The target was a PqqD family protein from Pseudomonadota.

Target sequence: MDTQPRSSLDFSVIVVPSPEVLAQELDGEAVLLNLDSECYFGLDDVGTRVWQHLLEHRRLERVCEEMRKEYEVDESSLRADILRLVEELIEAGIVTIEADSANDAGDS

Starting antibody Fv, with each chain numbered sequentially: VH: QVQLVQSGAEVKKPGASVKVSCKASGYTFAVSPISWVRQAPGQGLEWMGWIIAVFDKTNYAQKLQGRVTMTTDTSTSTAYMELRSLRSDDTAVYYCARDKIHTEPIFDLWGRGTLVTVSS VL: DIQMTQSPSSVSASVGDRVTITCRASQGINKKLAWYQQKPGKAPKLLIYAADRLQSGVPSRFSGSGSGTDFTLTISSLQPEDFATYYCQQNDKMPFTFGGGTKVEIK

The two are predicted to dock like this:
């Protein structure tokens, strides 16, 4: 029986890029730098696509949907990989998370 | 053939400067951080600093602040480390190393090293 | 600076022996620790990252464990090619300091 809950991170969250992060990509790879902590984070080609979808869609469920259009991959494996990457980005201070609000009035 | 090719050994006198080069090939240089790590003879490893070419950003070990300058030339995919005001205890092998692993500076690719000897 | 203390400084062992090397950080570093192998005249080679994750291409006889301040590298059955010097490195806080090294020598 699996009893290892994820922290507060699931696909209902909204991922918000931290304002003090530089990002640059080249040839399908990227580097991110948190100017406050001076921590950096490198992304391969797949991770770079996830990052791009995070910037555009912010909502993890949508990021997964978009990645499934681009890659032939098992959905549960993809979802696990996305959560793991986002957890790493949070630890590096590259992004933060917000809970999805049922009363997000400005967005409906 | 992903590799880091470093310049050759150098012999310097105290007070001089040395500039070691590290030419990258087989990967995207501009977005891959490069660190410099040195090792005195018979001793352990000492991290010196990193540079990220695309941001023109560096971070140096405090011990070396003021004596070290790290630069890149993106047109040739080459990183440089210059150490000034050399002392005999700067005698070491100087390595460049790349980090491509998520979350932490973990050096999965190393140059072969450049021996710098500082002697009177 | 975070001090990294390795012990022992050297160990004499025979092929087939189990070898354990320890590394202690002067403050908590969570699992932000790597292990490297270095042979004479060669650059270091990454073995373990994140305290317990095996780098691609590294034999499974190598394993790492630990969190916080106390870490171990274990070689379950020493092979002739494993006689080398091993270094830990913390990558939690700059400067990214290394341990003093542990030389594994033939008995």
């Amino acid at each position: 029986m699996d009893t290892q809950p994820r922290s507060s991170l699931d696909f209902s969250v909204i991922v918000v890029p931290s304002p003090e992060v530089l990002a640059q990509e080249l040839d399908g790879e990227a580097v991110l730098l948190n100017l406050d902590s001076e921590c950096y984070f490198g992304l391969d080609d797949v991770g770079t696509r996830v990052w791009q979808h995070l910037l555009e869609h912010r909502r993890l469920e949508r990021v997964c949907e978009e990645m499934r259009k681009e890659y032939e991959v098992d959905e549960s494996s993809l979802r696990a990989d996305i959560l793991r990457l986002v957890e790493e980005l949070i630890e590096a201070g590259i992004v933060t998370i917000e809970a999805d609000s049922a009363n997000d009035a400005g967005d409906s | 053939q992903v590799q880091l090719v470093q310049s050759g050994a150098e012999v310097k006198k105290p007070g001089a400067s040395v500039k070691v080069s590290c030419k990258a090939s087989g990967y995207t240089f501009a977005v891959s951080p490069i660190s410099w790590v040195r090792q005195a003879p018979g001793q352990g490893l000492e991290w010196m600093g990193w540079i990220i070419a695309v941001f023109d950003k560096t971070n140096y070990a405090q011990k070396l602040q003021g004596r070290v300058t790290m630069t890149t030339d993106t047109s040739t995919s080459t990183a440089y480390m210059e150490l000034r005001s050399l002392r005999s205890d700067d005698t070491a092998v100087y390595y460049c190393a790349r980090d491509k692993i998520h979350t932490e500076p973990i050096f999965d690719l190393w140059g072969r090293g450049t021996l710098v000897t500082v002697s009177s | 600076d975070i001090q990294m203390t390795q012990s022992p400084s050297s160990v004499s062992a025979s092929v087939g022996d189990r070898v354990t090397i320890t590394c202690r950080a002067s403050q908590g570093i969570n699992k932000k620790l790597a292990w490297y192998q270095q042979k004479p005249g060669k650059a270091p080679k990454l073995l373990i990252y994140a305290a317990d994750r095996l780098q691609s291409g590294v034999p499974s006889r190598f394993s790492g464990s630990g969190s916080g301040t106390d870490f171990t590298l274990t070689i379950s059955s020493l092979q002739p090619e494993d006689f080398a010097t091993y270094y830990c490195q913390q990558n939690d806080k700059m400067p990214f300091t290394f341990g003093g090294g542990t030389k594994v020598e033939i008995k």

Nothing here was measured experimentally; all structures and binding effects were computational predictions.

## Step 1: VH 55 and 99

Mutating VH Phe55 to Leu and VH Asp99 to Ser was predicted to strongly disfavour binding relative to the starting template. Phe55 in CDR-H2 had covered target strand residues Leu22, Ala23, Gln24, Val31 and Leu33, while Asp99 in CDR-H3 had hydrogen-bonded to target Tyr40. The variant could not be placed reliably, and either mutation could have been responsible.

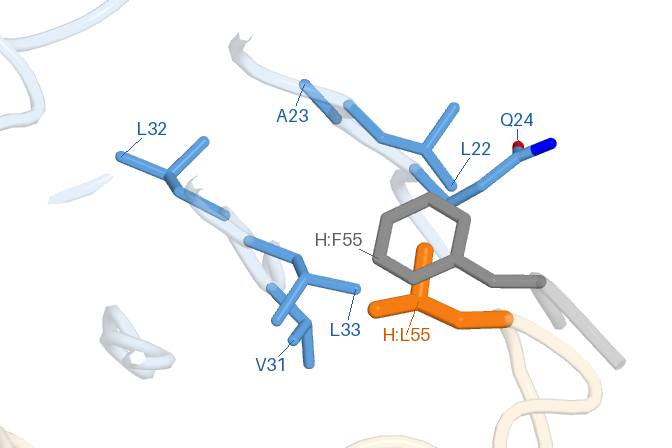
VH Phe55 to Leu near target Leu22, Gln24, Val31 and Leu33, with the old side chain gray, the new one orange and the target blue. Dashes in these pictures mark polar contacts in a single prediction; some don't hold up in repeat predictions, and the text doesn't count them.

## Step 2: VL 53

With VL Arg53 mutated to His, predicted affinity held about level, so the template stayed. This CDR-L2 arginine had only grazed target Glu88, and histidine made no lasting contact, so there was apparently little to lose.

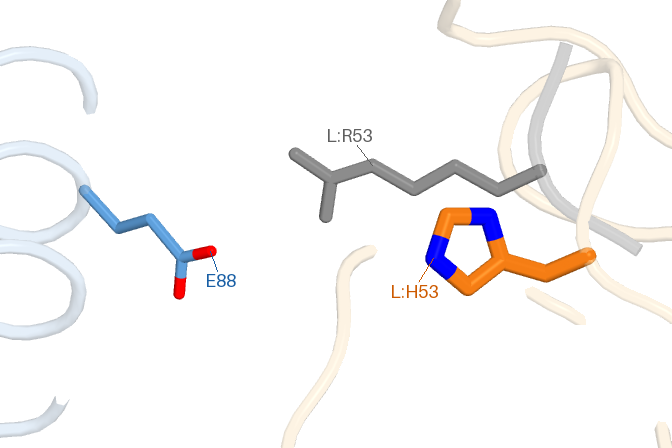
VL Arg53 to His beside target Glu88.

## Step 3: VH 31 and 52

Grafting VH Val31 to Gly and VH Ile52 to Val onto the template greatly loosened its predicted grip. VH Val31 in CDR-H1 had rested on target Glu29 and Val31, and Ile52 in CDR-H2 on target Val31 and Tyr40. No dependable pose emerged, perhaps because both mutations removed carbon from the same greasy patch.

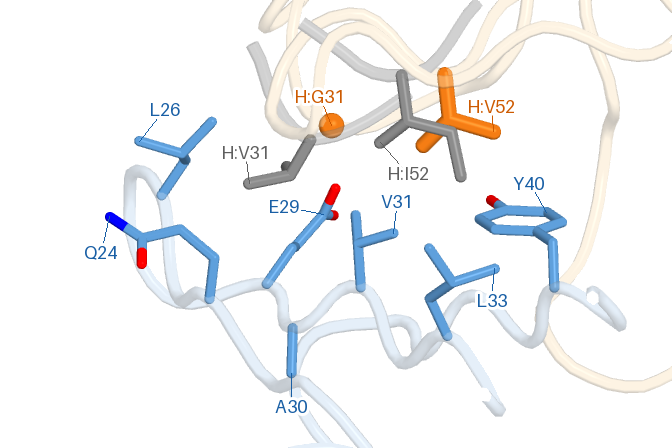
VH Val31 to Gly and Ile52 to Val near target Glu29, Val31 and Tyr40.

## Step 4: VH 52 and VL 53

After VH Ile52 to Glu and VL Arg53 to Gln, modelled binding moved far below the template's. The pose was again uncertain. Since VL 53 had tolerated histidine, the likelier culprit was a carboxylate forced against target Val31 and Tyr40, though this was not tested alone.

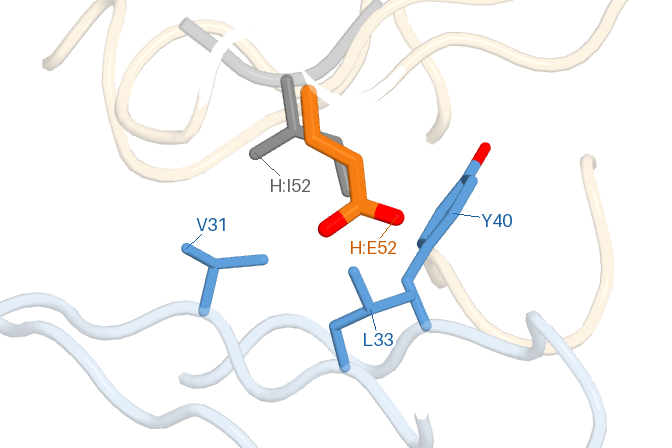
VH Ile52 to Glu, overlaid on the earlier design's pose, near target Val31, Leu33 and Tyr40.

## Step 5: VH 33 and 52

Following VH Pro33 to Ser and VH Ile52 to Leu, the Fv was expected to bind much less tightly. Ser33 in CDR-H1 hydrogen-bonded to target Tyr40 but gave up proline's contact with target Val31. Leu52 additionally reached target Leu33, which VH Trp50 stopped touching. The new hydrogen bond and a salt bridge from VH Lys57 to target Glu38 apparently did not make up for the disturbed packing.

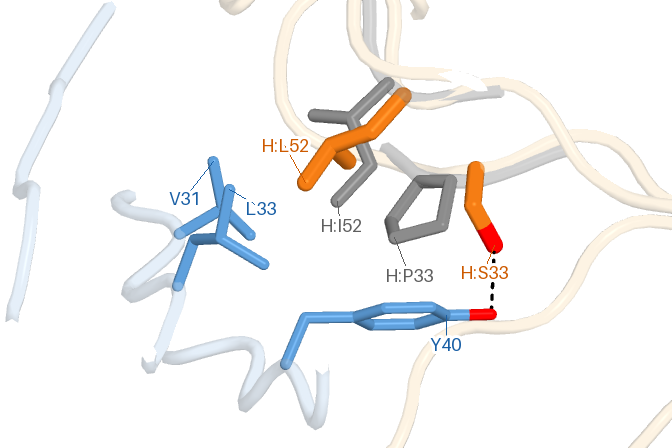
VH Pro33 to Ser and Ile52 to Leu against target Val31, Leu33 and Tyr40.

## Step 6: VH 33 and 52 again

Under VH Pro33 to Val plus VH Ile52 to Leu, the computed interaction was disfavoured. Both original residues had spanned target Val31 and Tyr40; now VH Val33 touched only the tyrosine and Leu52 only the valine. The drop was smaller than with Ser33, suggesting that a nonpolar residue suited VH 33 better, at least beside Leu52.

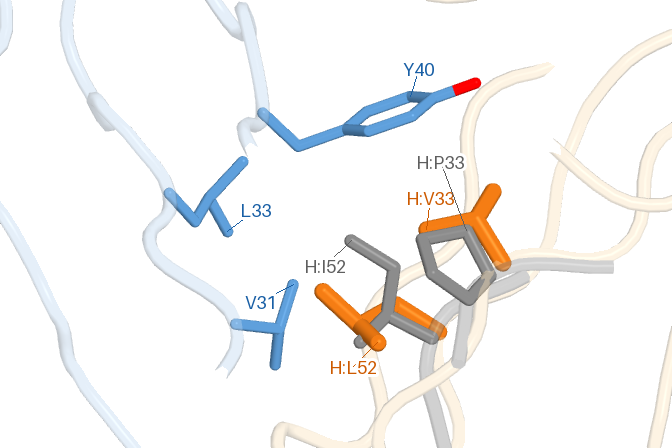
VH Pro33 to Val and Ile52 to Leu against target Val31, Leu33 and Tyr40.

## Step 7: VH 99

As a result of VH Asp99 to Ile, predicted affinity decreased sharply. No convincing complex was obtained. Isoleucine cannot accept a hydrogen bond from the hydroxyl of target Tyr40, and its branched bulk may also have fitted poorly.

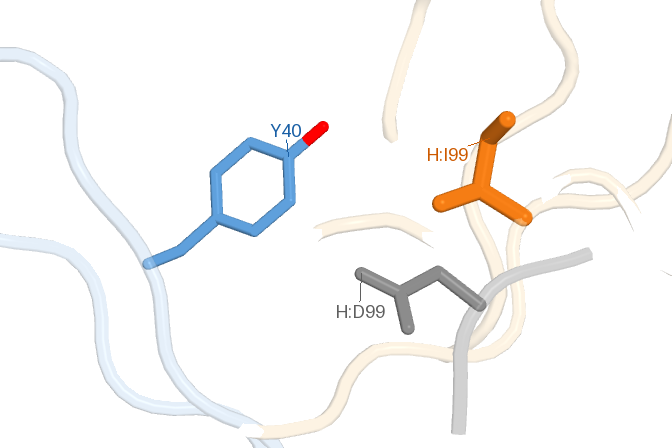
VH Asp99 to Ile beside target Tyr40.

## Step 8: VH 28

Putting VH Thr28 to Val into the template left its modelled grip essentially unchanged, and the mutation was not kept. The similarly shaped residues both leaned on target Leu26 from CDR-H1. Elsewhere, VH His102 lost touch with target Phe41 at no evident cost.

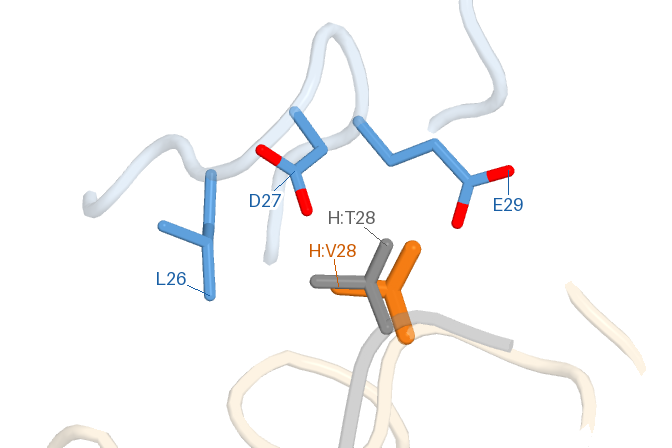
VH Thr28 to Val near target Leu26, Asp27 and Glu29.

## Step 9: VH 104 and VL 92

Per the model, VH Glu104 to Met with VL Asp92 to Lys moved binding upward, and this became the new template. Neither acid had made a stable target contact. Met104 in CDR-H3 now nestled against target Cys39 and Ala92, Lys92 in CDR-L3 formed a salt bridge with target Glu91, and VL Lys32 gained one with target Glu88. Shedding negative charge near an acidic helix plausibly helped, as did the extra packing, but the two mutations' contributions could not be separated.

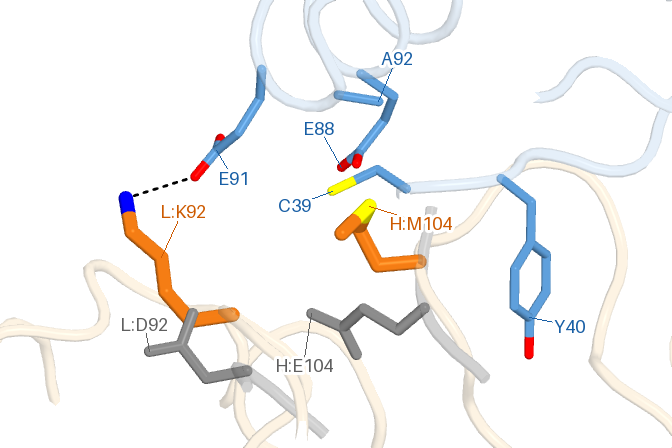
VH Glu104 to Met and VL Asp92 to Lys near target Cys39, Glu88, Glu91 and Ala92.

## Step 10: VH 32 and 57

Following VH Ser32 to Asp and VH Lys57 to Thr, predicted binding was less tight, so both were dropped. Thr57 preserved lysine's contact with target Leu33, but Asp32 put a negative charge near target Glu29, where serine had made no regular contact. VH Lys100 gained a salt bridge to that glutamate, while VH Ile101 and His102 lost contacts with target Gly42 and Asp44, respectively. Repulsion was one plausible cause.

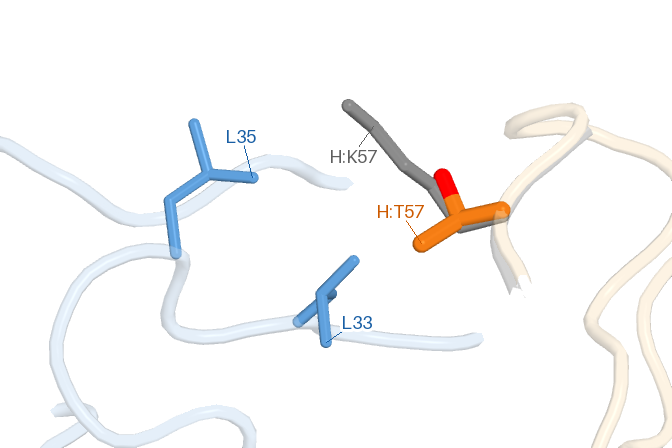
VH Lys57 to Thr near target Leu33 and Leu35.

## Step 11: VH 28 again

Under VH Thr28 to Ile, the predicted interaction was largely unaffected, and the template stood. Isoleucine reached beyond target Leu26 to Asp27 and Glu29, but a hydrocarbon probably gained little from brushing these acids.

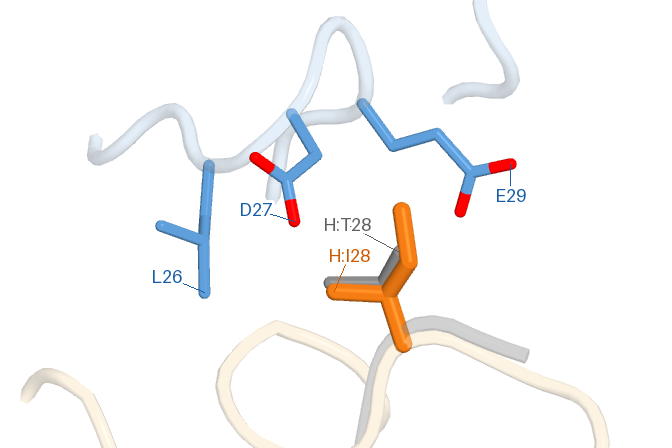
VH Thr28 to Ile near target Leu26, Asp27 and Glu29.

## Step 12: VL 92

With VL Lys92 mutated to Arg, computed affinity held roughly steady, and lysine was retained. Both formed the salt bridge with target Glu91, suggesting that either positive side chain would serve.

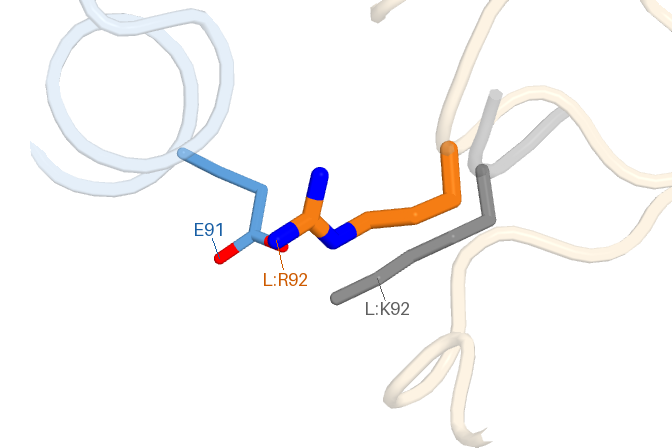
VL Lys92 to Arg facing target Glu91.

## Step 13: VH 59

Grafting VH Asn59 to Asp onto the template loosened its predicted grip severely. The CDR-H2 amide had hydrogen-bonded to target Glu38; aspartate had the same shape but swapped a donor for a repelling charge. The disruption seemed to spread, as VH Pro33 came off target Val31, VH Trp50 off target Leu33, and VH His102 lost its bond to target Asp44.

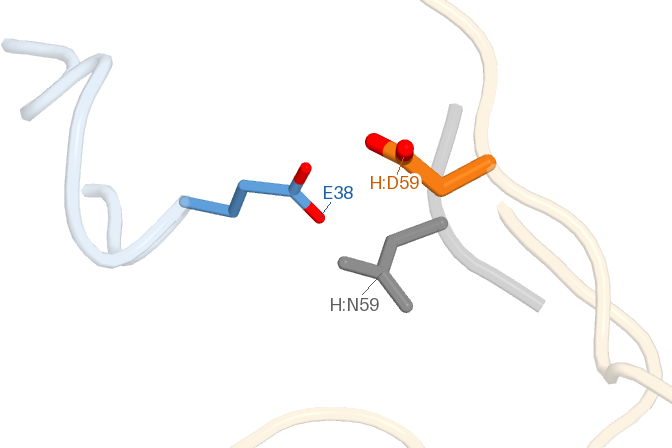
VH Asn59 to Asp facing target Glu38.

## Step 14: VH 105

After VH Pro105 to Gly, modelled binding moved upward, making this the next template. Proline had pressed on target Tyr40, which glycine only skimmed. VH Val31 picked up target Leu26, and VL Asn30 lost a hydrogen bond to target Glu91. These contacts did not explain the gain; a freer backbone may have let CDR-H3 settle better.

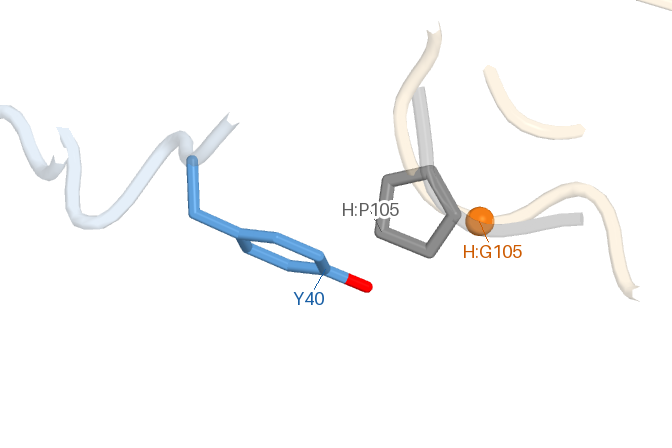
VH Pro105 to Gly beside target Tyr40.

## Step 15: VL 53 again

Following VL Arg53 to His, the Fv was expected to bind about as tightly as the template, which was kept. Arginine now lay against target Arg84, whereas histidine scarcely reached it. Relief of that like-charge pairing may have been offset by lost packing.

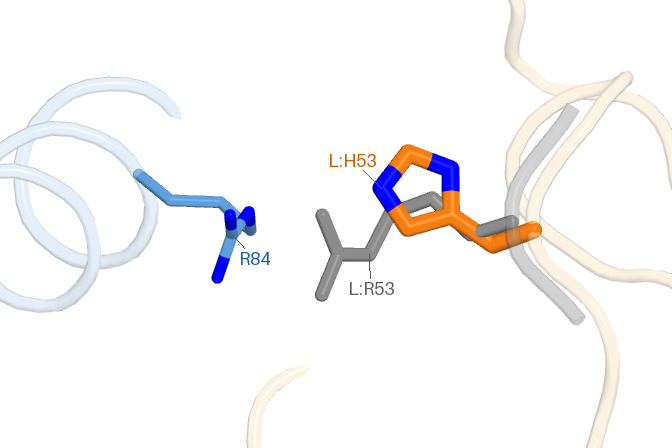
VL Arg53 to His beside target Arg84.

## Step 16: VL 94

Under VL Met94 to Ser, the computed interaction barely changed, and methionine stayed. The shorter CDR-L3 side chain let go of target Glu38 and VH Val31 left target Leu26, while VL Asn30 regained its bond to target Glu91. Methionine's contact seemed dispensable.

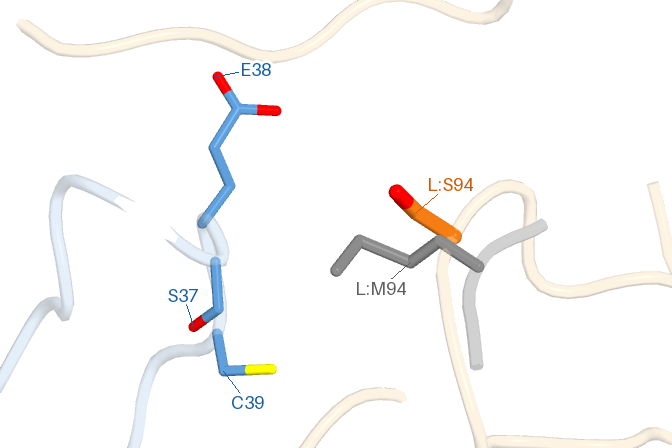
VL Met94 to Ser near target Ser37, Glu38 and Cys39.

## Step 17: VH 31

With VH Val31 mutated to Ile, predicted affinity held near the template's, so valine remained. Isoleucine kept the contacts with target Leu26, Glu29 and Val31 and added Ala30. There was apparently room for the extra carbon but little reward.

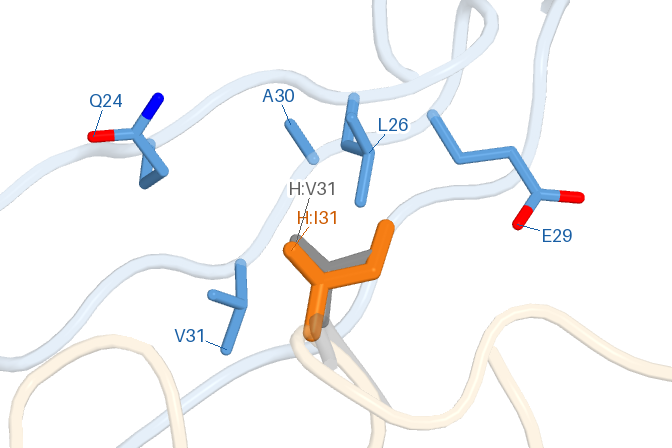
VH Val31 to Ile against target Leu26, Glu29, Ala30 and Val31.

## Step 18: VH 99 again

Putting VH Asp99 to Pro into the template loosened its modelled grip, and it was discarded. Proline still touched target Tyr40 but could not hydrogen-bond to it. Every replacement tried here had removed the carboxylate and lowered predicted binding, suggesting that packing alone was not enough.

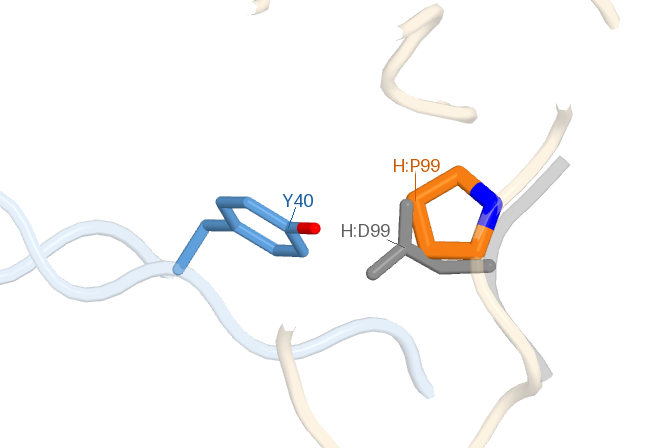
VH Asp99 to Pro beside target Tyr40.

## What the predictions favoured

The best design came from step 14 and carried VH Glu104 to Met, VH Pro105 to Gly and VL Asp92 to Lys. It had a confidently modelled interface and was predicted to bind far better than the start.

Final sequence: VH: QVQLVQSGAEVKKPGASVKVSCKASGYTFAVSPISWVRQAPGQGLEWMGWIIAVFDKTNYAQKLQGRVTMTTDTSTSTAYMELRSLRSDDTAVYYCARDKIHTMGIFDLWGRGTLVTVSS VL: DIQMTQSPSSVSASVGDRVTITCRASQGINKKLAWYQQKPGKAPKLLIYAADRLQSGVPSRFSGSGSGTDFTLTISSLQPEDFATYYCQQNKKMPFTFGGGTKVEIK

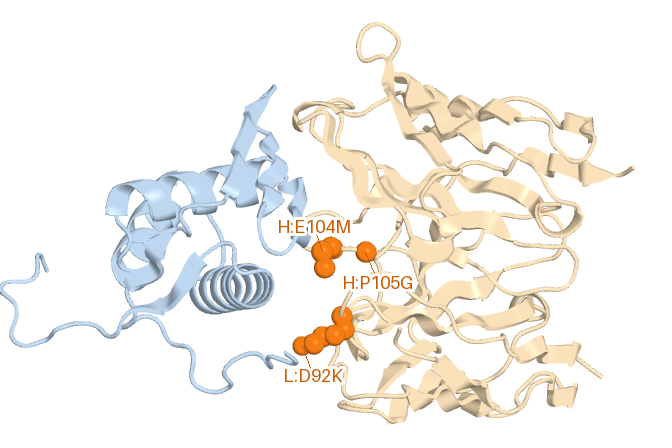
The final complex, with the target pale blue, the Fv pale orange and the side chains that differ from the start as orange spheres.

The predictions favoured close nonpolar packing over the target's strands around Val31, Leu33 and Tyr40, supplied by VH Val31, Pro33, Trp50, Ile52 and Phe55. Polar partners mattered too: VH Asp99 as an acceptor for target Tyr40, and VH Asn59 as a neutral donor to target Glu38. In CDR-H3, the favoured arrangement had Met104 against target Cys39 and Tyr40 and a flexible Gly105, while His102, never mutated, hydrogen-bonded to target Gly42 and Asp44.

The target's helical Glu88 and Glu91 were best met by positive charge, from VL Lys32 and either Lys or Arg at VL 92. VH 28, VL 53 and VL 94 tolerated changes without benefit. The predictions argued against acids near the target's glutamates, against losing the VH 99 carboxylate and, on the evidence of paired mutations, against shrinking, reshaping or charging the nonpolar core.